Nanobody designs against the molybdopterin synthase sulfur carrier subunit

The site on this sulfur carrier subunit from Actinomycetes is a mostly helical patch where leucine, alanine and glycine lie among acidic residues and arginines. A binder has to cover the nonpolar surface while accommodating the charges beside it.

Target: MSVTLRYFAAAAEAAGRPEERLDLPADTTLASLREQLAGRDLEMARIVPICSFLVNSVSTPADSLTPLTDGDAVDVLPPFAGG

Starting nanobody: QVQLQESGGGLVQAGGSLRLSCAASGNTDLITYTGWYRQAPGKEREFVAGIYGGAINYADSVKGRFTISRDNAKNTVYLQMNSLKPEDTAVYYCAALLRDDPDDYWGQGTQVTVSS

Structure prediction before any mutation:
């Protein structure tokens, strides 16, 4: 399935881009996606665990096991209190 | 705090294999991320492989040839490097992040040299 990630503030800096499209296994959940993002490199491993997530503009627990759907938009939001 | 020590580097012919080890000591229960990076002469340090929880990532240039693994009982992360190419020649570093710690932790590096 294909999902769009949108990164904000410090998360965009860590990812090196403001958004990207990923092809993911059909059983991917927000929890498993979050671990994949954190495992990319040191900067992502630092920022992703402290981010909040929206799935299709709906606040979603970072440990959600509900499968993502083709065409989903996932927003990655670091804490607004700075860093 | 943790200390990281790489080992297993050396000289190998193209097509050969090496297994690198990154032994961690100190507050190892706090490690959230461990990764392998490499730096060839005249190039910037680049990501090779990383592990965070159950997730593993590889750089495109090493997928299918390198395997990262973790032995929690020994506090050691391995990089199995197969089908080595001269382009893999570099100093290999392991790096770690700890829960609730802003600092990066790095080993001193181990040299891998692949001859044609």
């Amino acid at each position: 399935m294909s999902v769009t990630l949108r990164y904000f503030a410090a998360a965009a800096e860590a990812a090196g881009r403001p958004e990207e499209r990923l092809d993911l296994p059909a059983d991917t959940t927000l929890a498993s996606l979050r671990e994949q993002l954190a495992g990319r490199d040191l900067e992502m491993a630092r920022i992703v665990p402290i981010c909040s997530f929206l799935v299709n503009s709906v606040s979603t627990p970072a440990d959600s096991l509900t499968p993502l759907t083709d065409g989903d938009a996932v927003d990655v939001l670091p804490p607004f209190a700075g860093g | 705090q943790v200390q990281l020590q790489e080992s297993g580097g050396g000289l190998v012919q193209a097509g050969g294999s090496l297994r690198l080890s990154c032994a961690a000591s100190g507050n190892t229960d706090l490690i959230t991320y461990t990764g392998w990076y490499r730096q060839a002469p005249g190039k910037e340090r680049e990501f090779v492989a990383g592990i965070y929880g159950g997730a593993i990532n590889y750089a495109d240039s090493v997928k299918g040839r390198f395997t990262i693994s973790r032995d929690n009982a020994k506090n050691t992360v391995y990089l199995q490097m197969n089908s080595l190419k001269p382009e893999d020649t570099a100093v290999y570093y392991c790096a770690a992040l700890l829960r609730d710690d802003p600092d990066d932790y790095w080993g001193q590096g181990t040299q891998v040299t692949v001859s044609s």

Numbering is sequential along each chain, without an antibody scheme. All structures and changes in binding here are computed, and none has been checked by experiment. Each design is built on and compared with the template, the best design so far. Swaps are always in the nanobody, and the residues they contact belong to the target.

The first design swaps Y to A at position 33 in CDR1 and I to T at position 56 in CDR2. Y33 lies against G39, D41, L42 and A45, while I56 has no steady partner. The pair is predicted to be deleterious. No reliable pose emerges, plausibly because alanine leaves the ring's space empty, though the swaps are not separated.

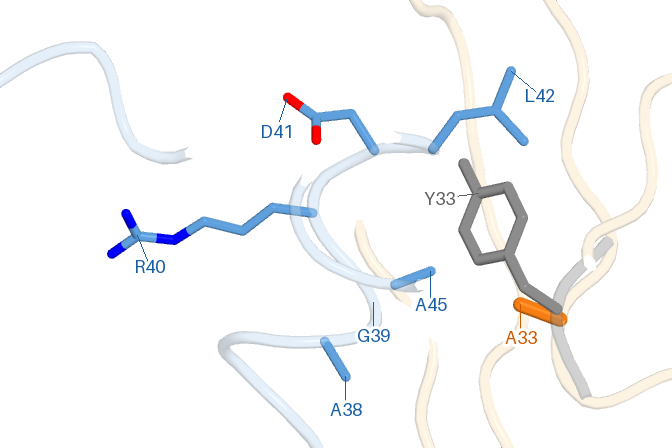
Y to A at position 33, overlaid on the template's pose near target G39, D41, L42 and A45, with the old side chain gray, the new one orange and the target blue. Throughout, dashed lines are the polar contacts of just the one model drawn; some don't hold up in repeat predictions, and the text doesn't count them.

Next comes L to M at position 97 in CDR3, where leucine rests on L42, A45 and R46. A weaker binder is expected. Its placement is uncertain, and the result suggests that leucine's shape matters beyond its hydrophobicity.

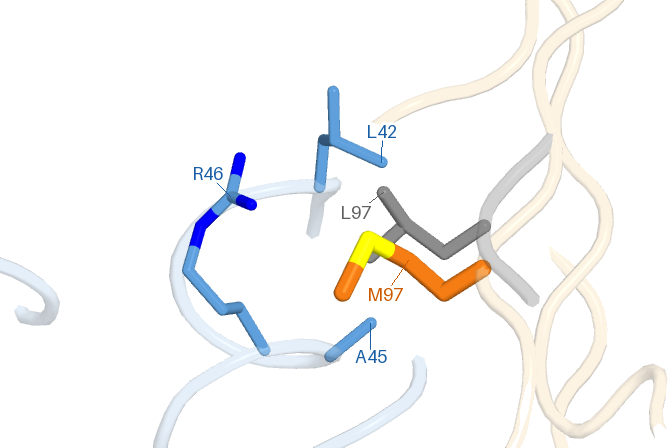
L to M at position 97, with target L42, A45 and R46.

Another design combines Y to F at position 52 in CDR2 with I to T at position 56. Y52 contacts E35, A38 and P49, and I56 has no regular contact. This is predicted to be beneficial, and both swaps enter the template. F52 keeps those partners and adds A45, while T56 remains unengaged. A ring without a hydroxyl may suit this largely nonpolar surface, although neither swap is tested alone.

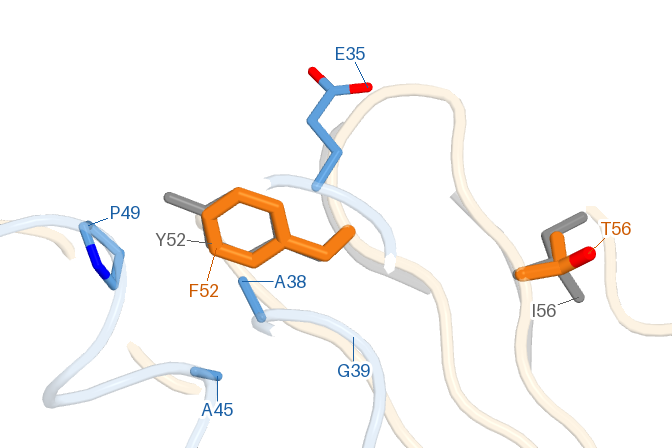
Y to F at position 52 and I to T at position 56, with target E35, A38, G39, A45 and P49.

Y to A at position 33 now accompanies F to V at position 52, replacing the rings over G39, D41, L42 and A45 and over E35, A38, A45 and P49. The design is expected to be a much weaker binder. It has no dependable pose, and the smaller side chains probably leave too much helix uncovered.

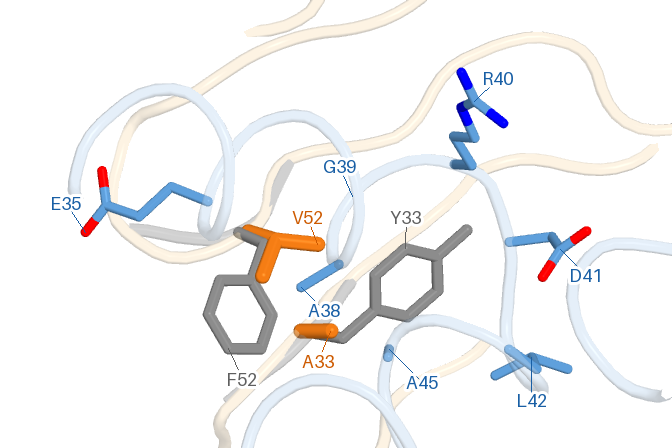
Y to A at position 33 and F to V at position 52, overlaid on the template's pose near target A38, L42 and A45.

The same rings change with Y to M at position 33 and F to L at position 52, alongside G to R at position 54, whose backbone hydrogen-bonds to E35. The prediction is strongly deleterious. The complex is unresolved, and aliphatic chains may be poor substitutes for flat rings, though arginine could also contribute.

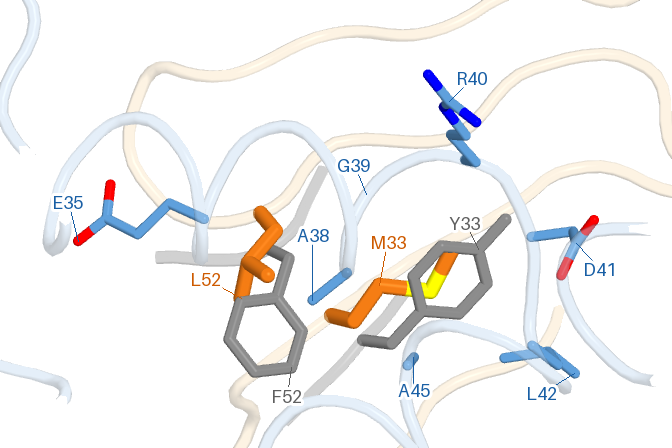
Y to M at position 33 and F to L at position 52, with target E35, A38, L42 and A45.

Y to H at position 33 is paired with G to R at position 50 in CDR2. The tyrosine covers G39 through A45 at the contacts already described, and the glycine grazes G39. A far weaker binder is expected. With no trustworthy pose, either histidine's polarity or arginine's bulk could be responsible.

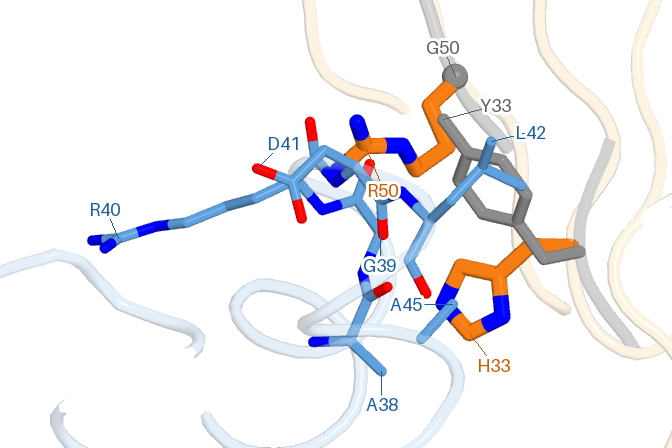
Y to H at position 33 and G to R at position 50, overlaid on the template's pose near target G39, R40 and L42.

In CDR3, a design swaps P to T at position 102 and D to Y at position 104. The P102 backbone hydrogen-bonds to R46, and D104 forms a salt bridge with it. The combination is predicted to be deleterious. Y104 lies on L42 and R46 and hydrogen-bonds to E43 and R46, but T102 only brushes R46, and the nanobody's L97 loses L42. The new contacts apparently do not repay the lost ones.

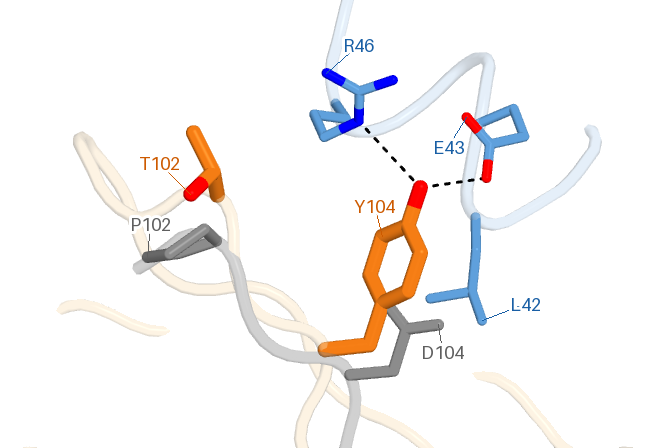
P to T at position 102 and D to Y at position 104, with target L42, E43 and R46.

N to H at position 57 replaces a CDR2 residue that rests on G39 and R40 and hydrogen-bonds to the backbone of Q36 and G39. This swap is predicted to be strongly deleterious. No convincing pose remains, perhaps because a ring cannot fit against the backbone as the small amide does.

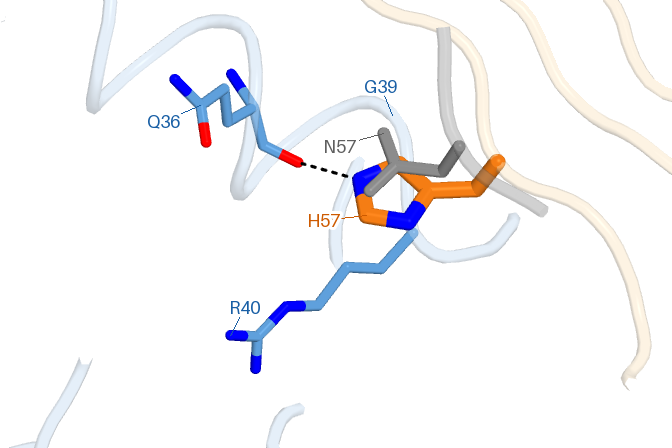
N to H at position 57, with target Q36, G39 and R40.

The next design has G to N at position 50, P to I at position 102 and D to G at position 104. G50 skims G39, and the other two hold R46. It is expected to be a much weaker binder. Its pose is undetermined, with the missing salt bridge and crowding near G39 both possible causes.

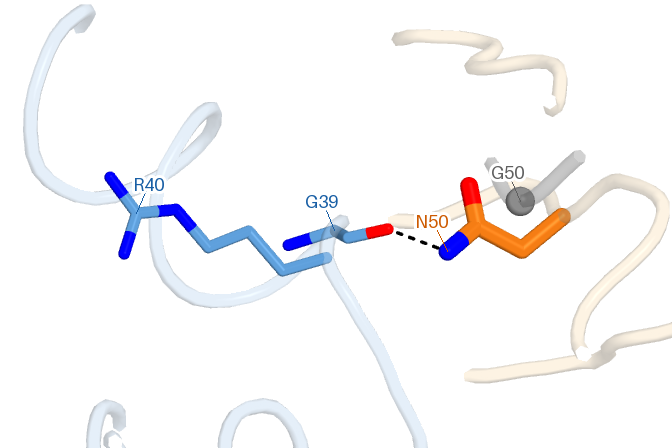
G to N at position 50, with target G39 and R40.

Y to A at position 33 returns with T to E at position 34 and F to I at position 52. The rings cover the surface around A38, L42 and A45, while T34 has no steady contact. The predicted effect is severely deleterious. No pose is well supported, which again fits a need for the rings, although the added charge is a confound.

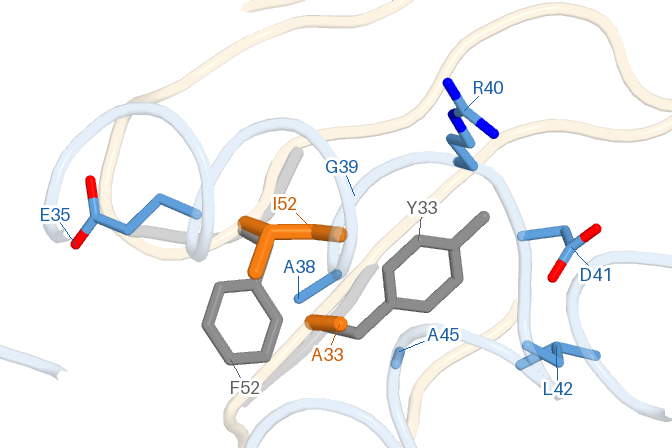
Y to A at position 33 and F to I at position 52, overlaid on the template's pose near target A38, L42 and A45.

G to R at position 54 is then made alone, where the backbone hydrogen-bonds to E35. It is predicted to be neutral, and the template stays unchanged. R54 keeps that bond but gains no salt bridge. This tolerance suggests that the earlier loss with R54 came mainly from replacing the rings.

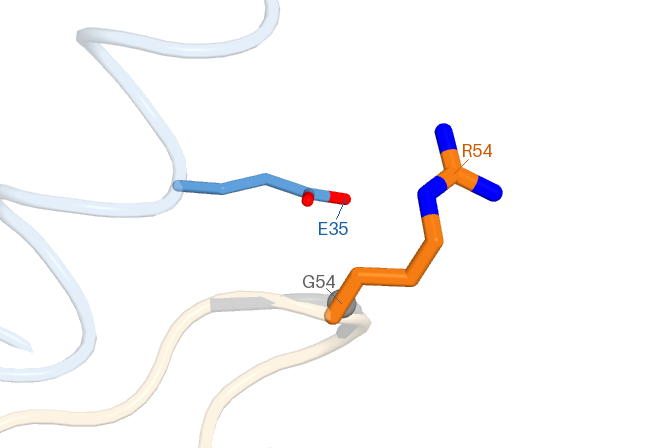
G to R at position 54, with target E35.

A further design swaps Y to F at position 33, G to S at position 54 and A to G at position 55. Y33 contacts G39, D41, L42 and A45, G54 bonds to E35, and A55 touches E35 and Q36. A stronger binder is expected, and this becomes the template. F33 keeps the same partners, S54 adds a side-chain hydrogen bond to E35, and G55 makes only light contact. The nanobody's N57 trades its Q36 and G39 contacts for a hydrogen bond to the R40 backbone. The serine bond may help, but no swap can be credited individually.

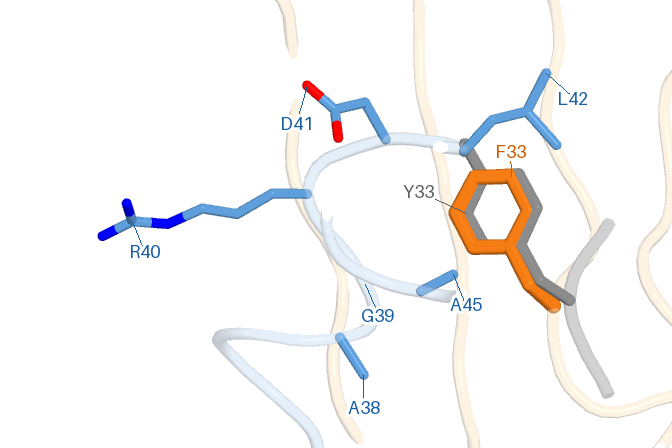
Y to F at position 33, with target G39, D41, L42 and A45.

G to Y at position 53 in CDR2 comes with L to D at position 97. G53 grazes E35, and L97 lies on L42, A45 and R46. Together they are predicted to be strongly deleterious. The model finds no settled pose; a carboxylate likely suits the nonpolar contact poorly, and tyrosine may crowd the loop.

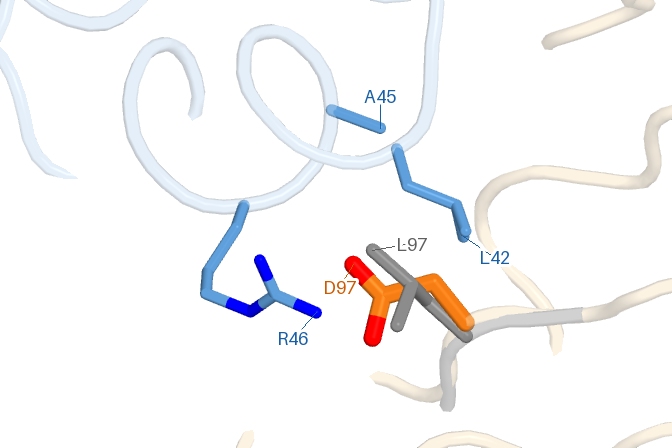
L to D at position 97, overlaid on the template's pose near target L42, A45 and R46.

At those same contacts, another design uses G to R at position 53 and L to V at position 97. It is expected to be a far weaker binder. The docking is unclear, and valine may be too short, or position 53 may need glycine.

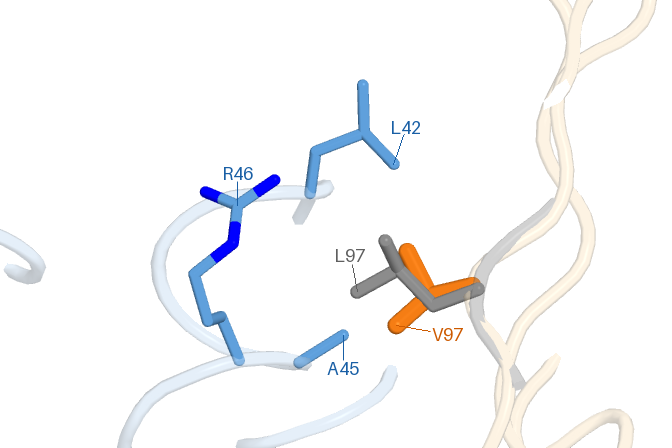
L to V at position 97, overlaid on the template's pose near target L42, A45 and R46.

F to M at position 52, G to P at position 55 and D to P at position 104 follow. In this template F52 covers E35, A38 and P49, G55 brushes E35, Q36 and G39, and D104 pairs with R46. The prediction is heavily deleterious. No credible pose appears; ring and charge are both gone, and the prolines may distort their loops.

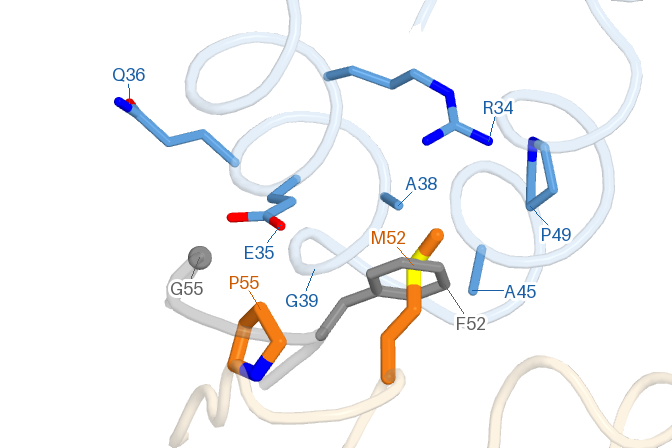
F to M at position 52 and G to P at position 55, with target E35, Q36, A38 and P49.

The next swaps are F to L at position 33, S to Q at position 54 and D to E at position 104, whose old residues engage the L42 patch, E35 and R46, respectively. A much weaker binder is expected. Its position is uncertain, and the result hints that preserving polarity or charge is insufficient when shapes change.

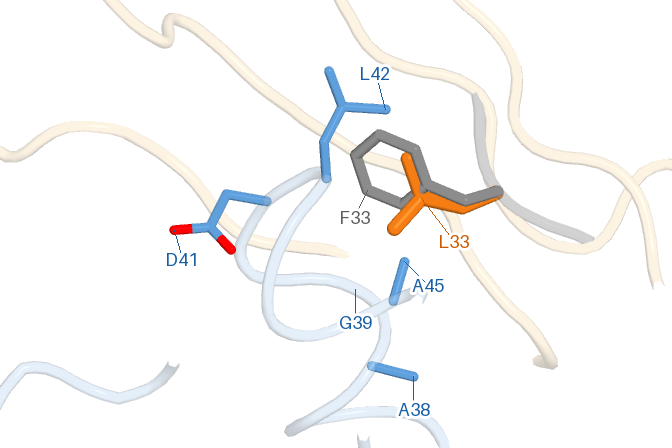
F to L at position 33, overlaid on the template's pose near target G39, D41, L42 and A45.

Another design takes F to V at position 33, G to Y at position 53 and S to N at position 54. F33 covers the L42 patch, G53 skims E35, and S54 hydrogen-bonds to it. This is predicted to be strongly deleterious. No firm pose results, and ring loss or bulk at position 53 could explain it.

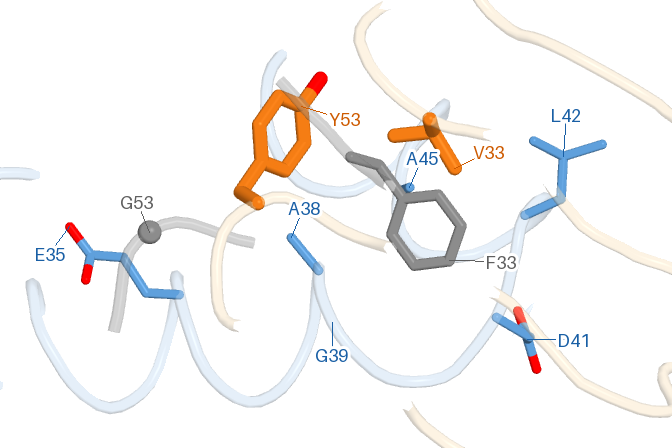
F to V at position 33 and G to Y at position 53, with target E35, A38, L42 and A45.

T to Y at position 56 replaces a residue that now lightly touches G39. The swap is predicted to be beneficial and joins the template. Y56 also only grazes G39, so the contacts do not explain the gain.

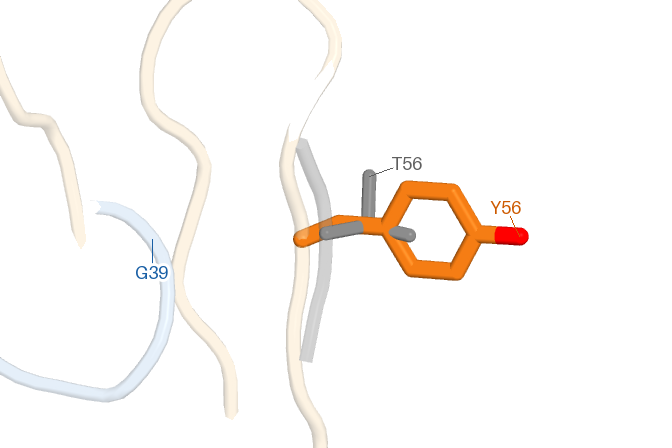
T to Y at position 56, with target G39.

This is the best design overall, differing from the start at F33, F52, S54, G55 and Y56. It is expected to be a much stronger binder than the starting nanobody, with moderate confidence in the modelled interface.

Final nanobody: QVQLQESGGGLVQAGGSLRLSCAASGNTDLITFTGWYRQAPGKEREFVAGIFGSGYNYADSVKGRFTISRDNAKNTVYLQMNSLKPEDTAVYYCAALLRDDPDDYWGQGTQVTVSS

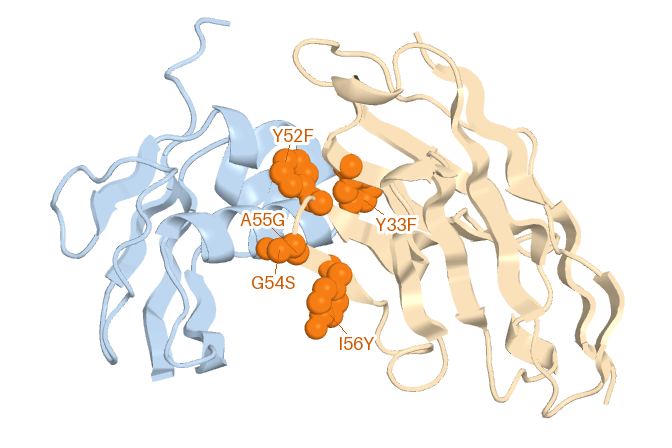
The final complex, with the target pale blue, the nanobody pale orange and side chains that differ from the start as orange spheres.

For this target, the predictions favor aromatic rings at nanobody positions 33 and 52, both phenylalanine in the best design, over the surface from E35 to P49. They favor leucine at 97 against L42, A45 and R46, asparagine at 57 beside the target's backbone, and aspartate at 104 opposite R46. Serine at 54 offers hydrogen bonding to E35, and tyrosine at 56 is favored for unclear reasons. The nanobody's Y37, A95 and W106 also surround L42, and its F47 meets R40 and D41, but these are never varied. The predictions discourage small or aliphatic replacements for the rings, methionine at 97, histidine at 57, loss of the R46 salt bridge and larger residues at glycines 50 and 53. Apart from those at 57 and 97, these cautions rest on combined swaps.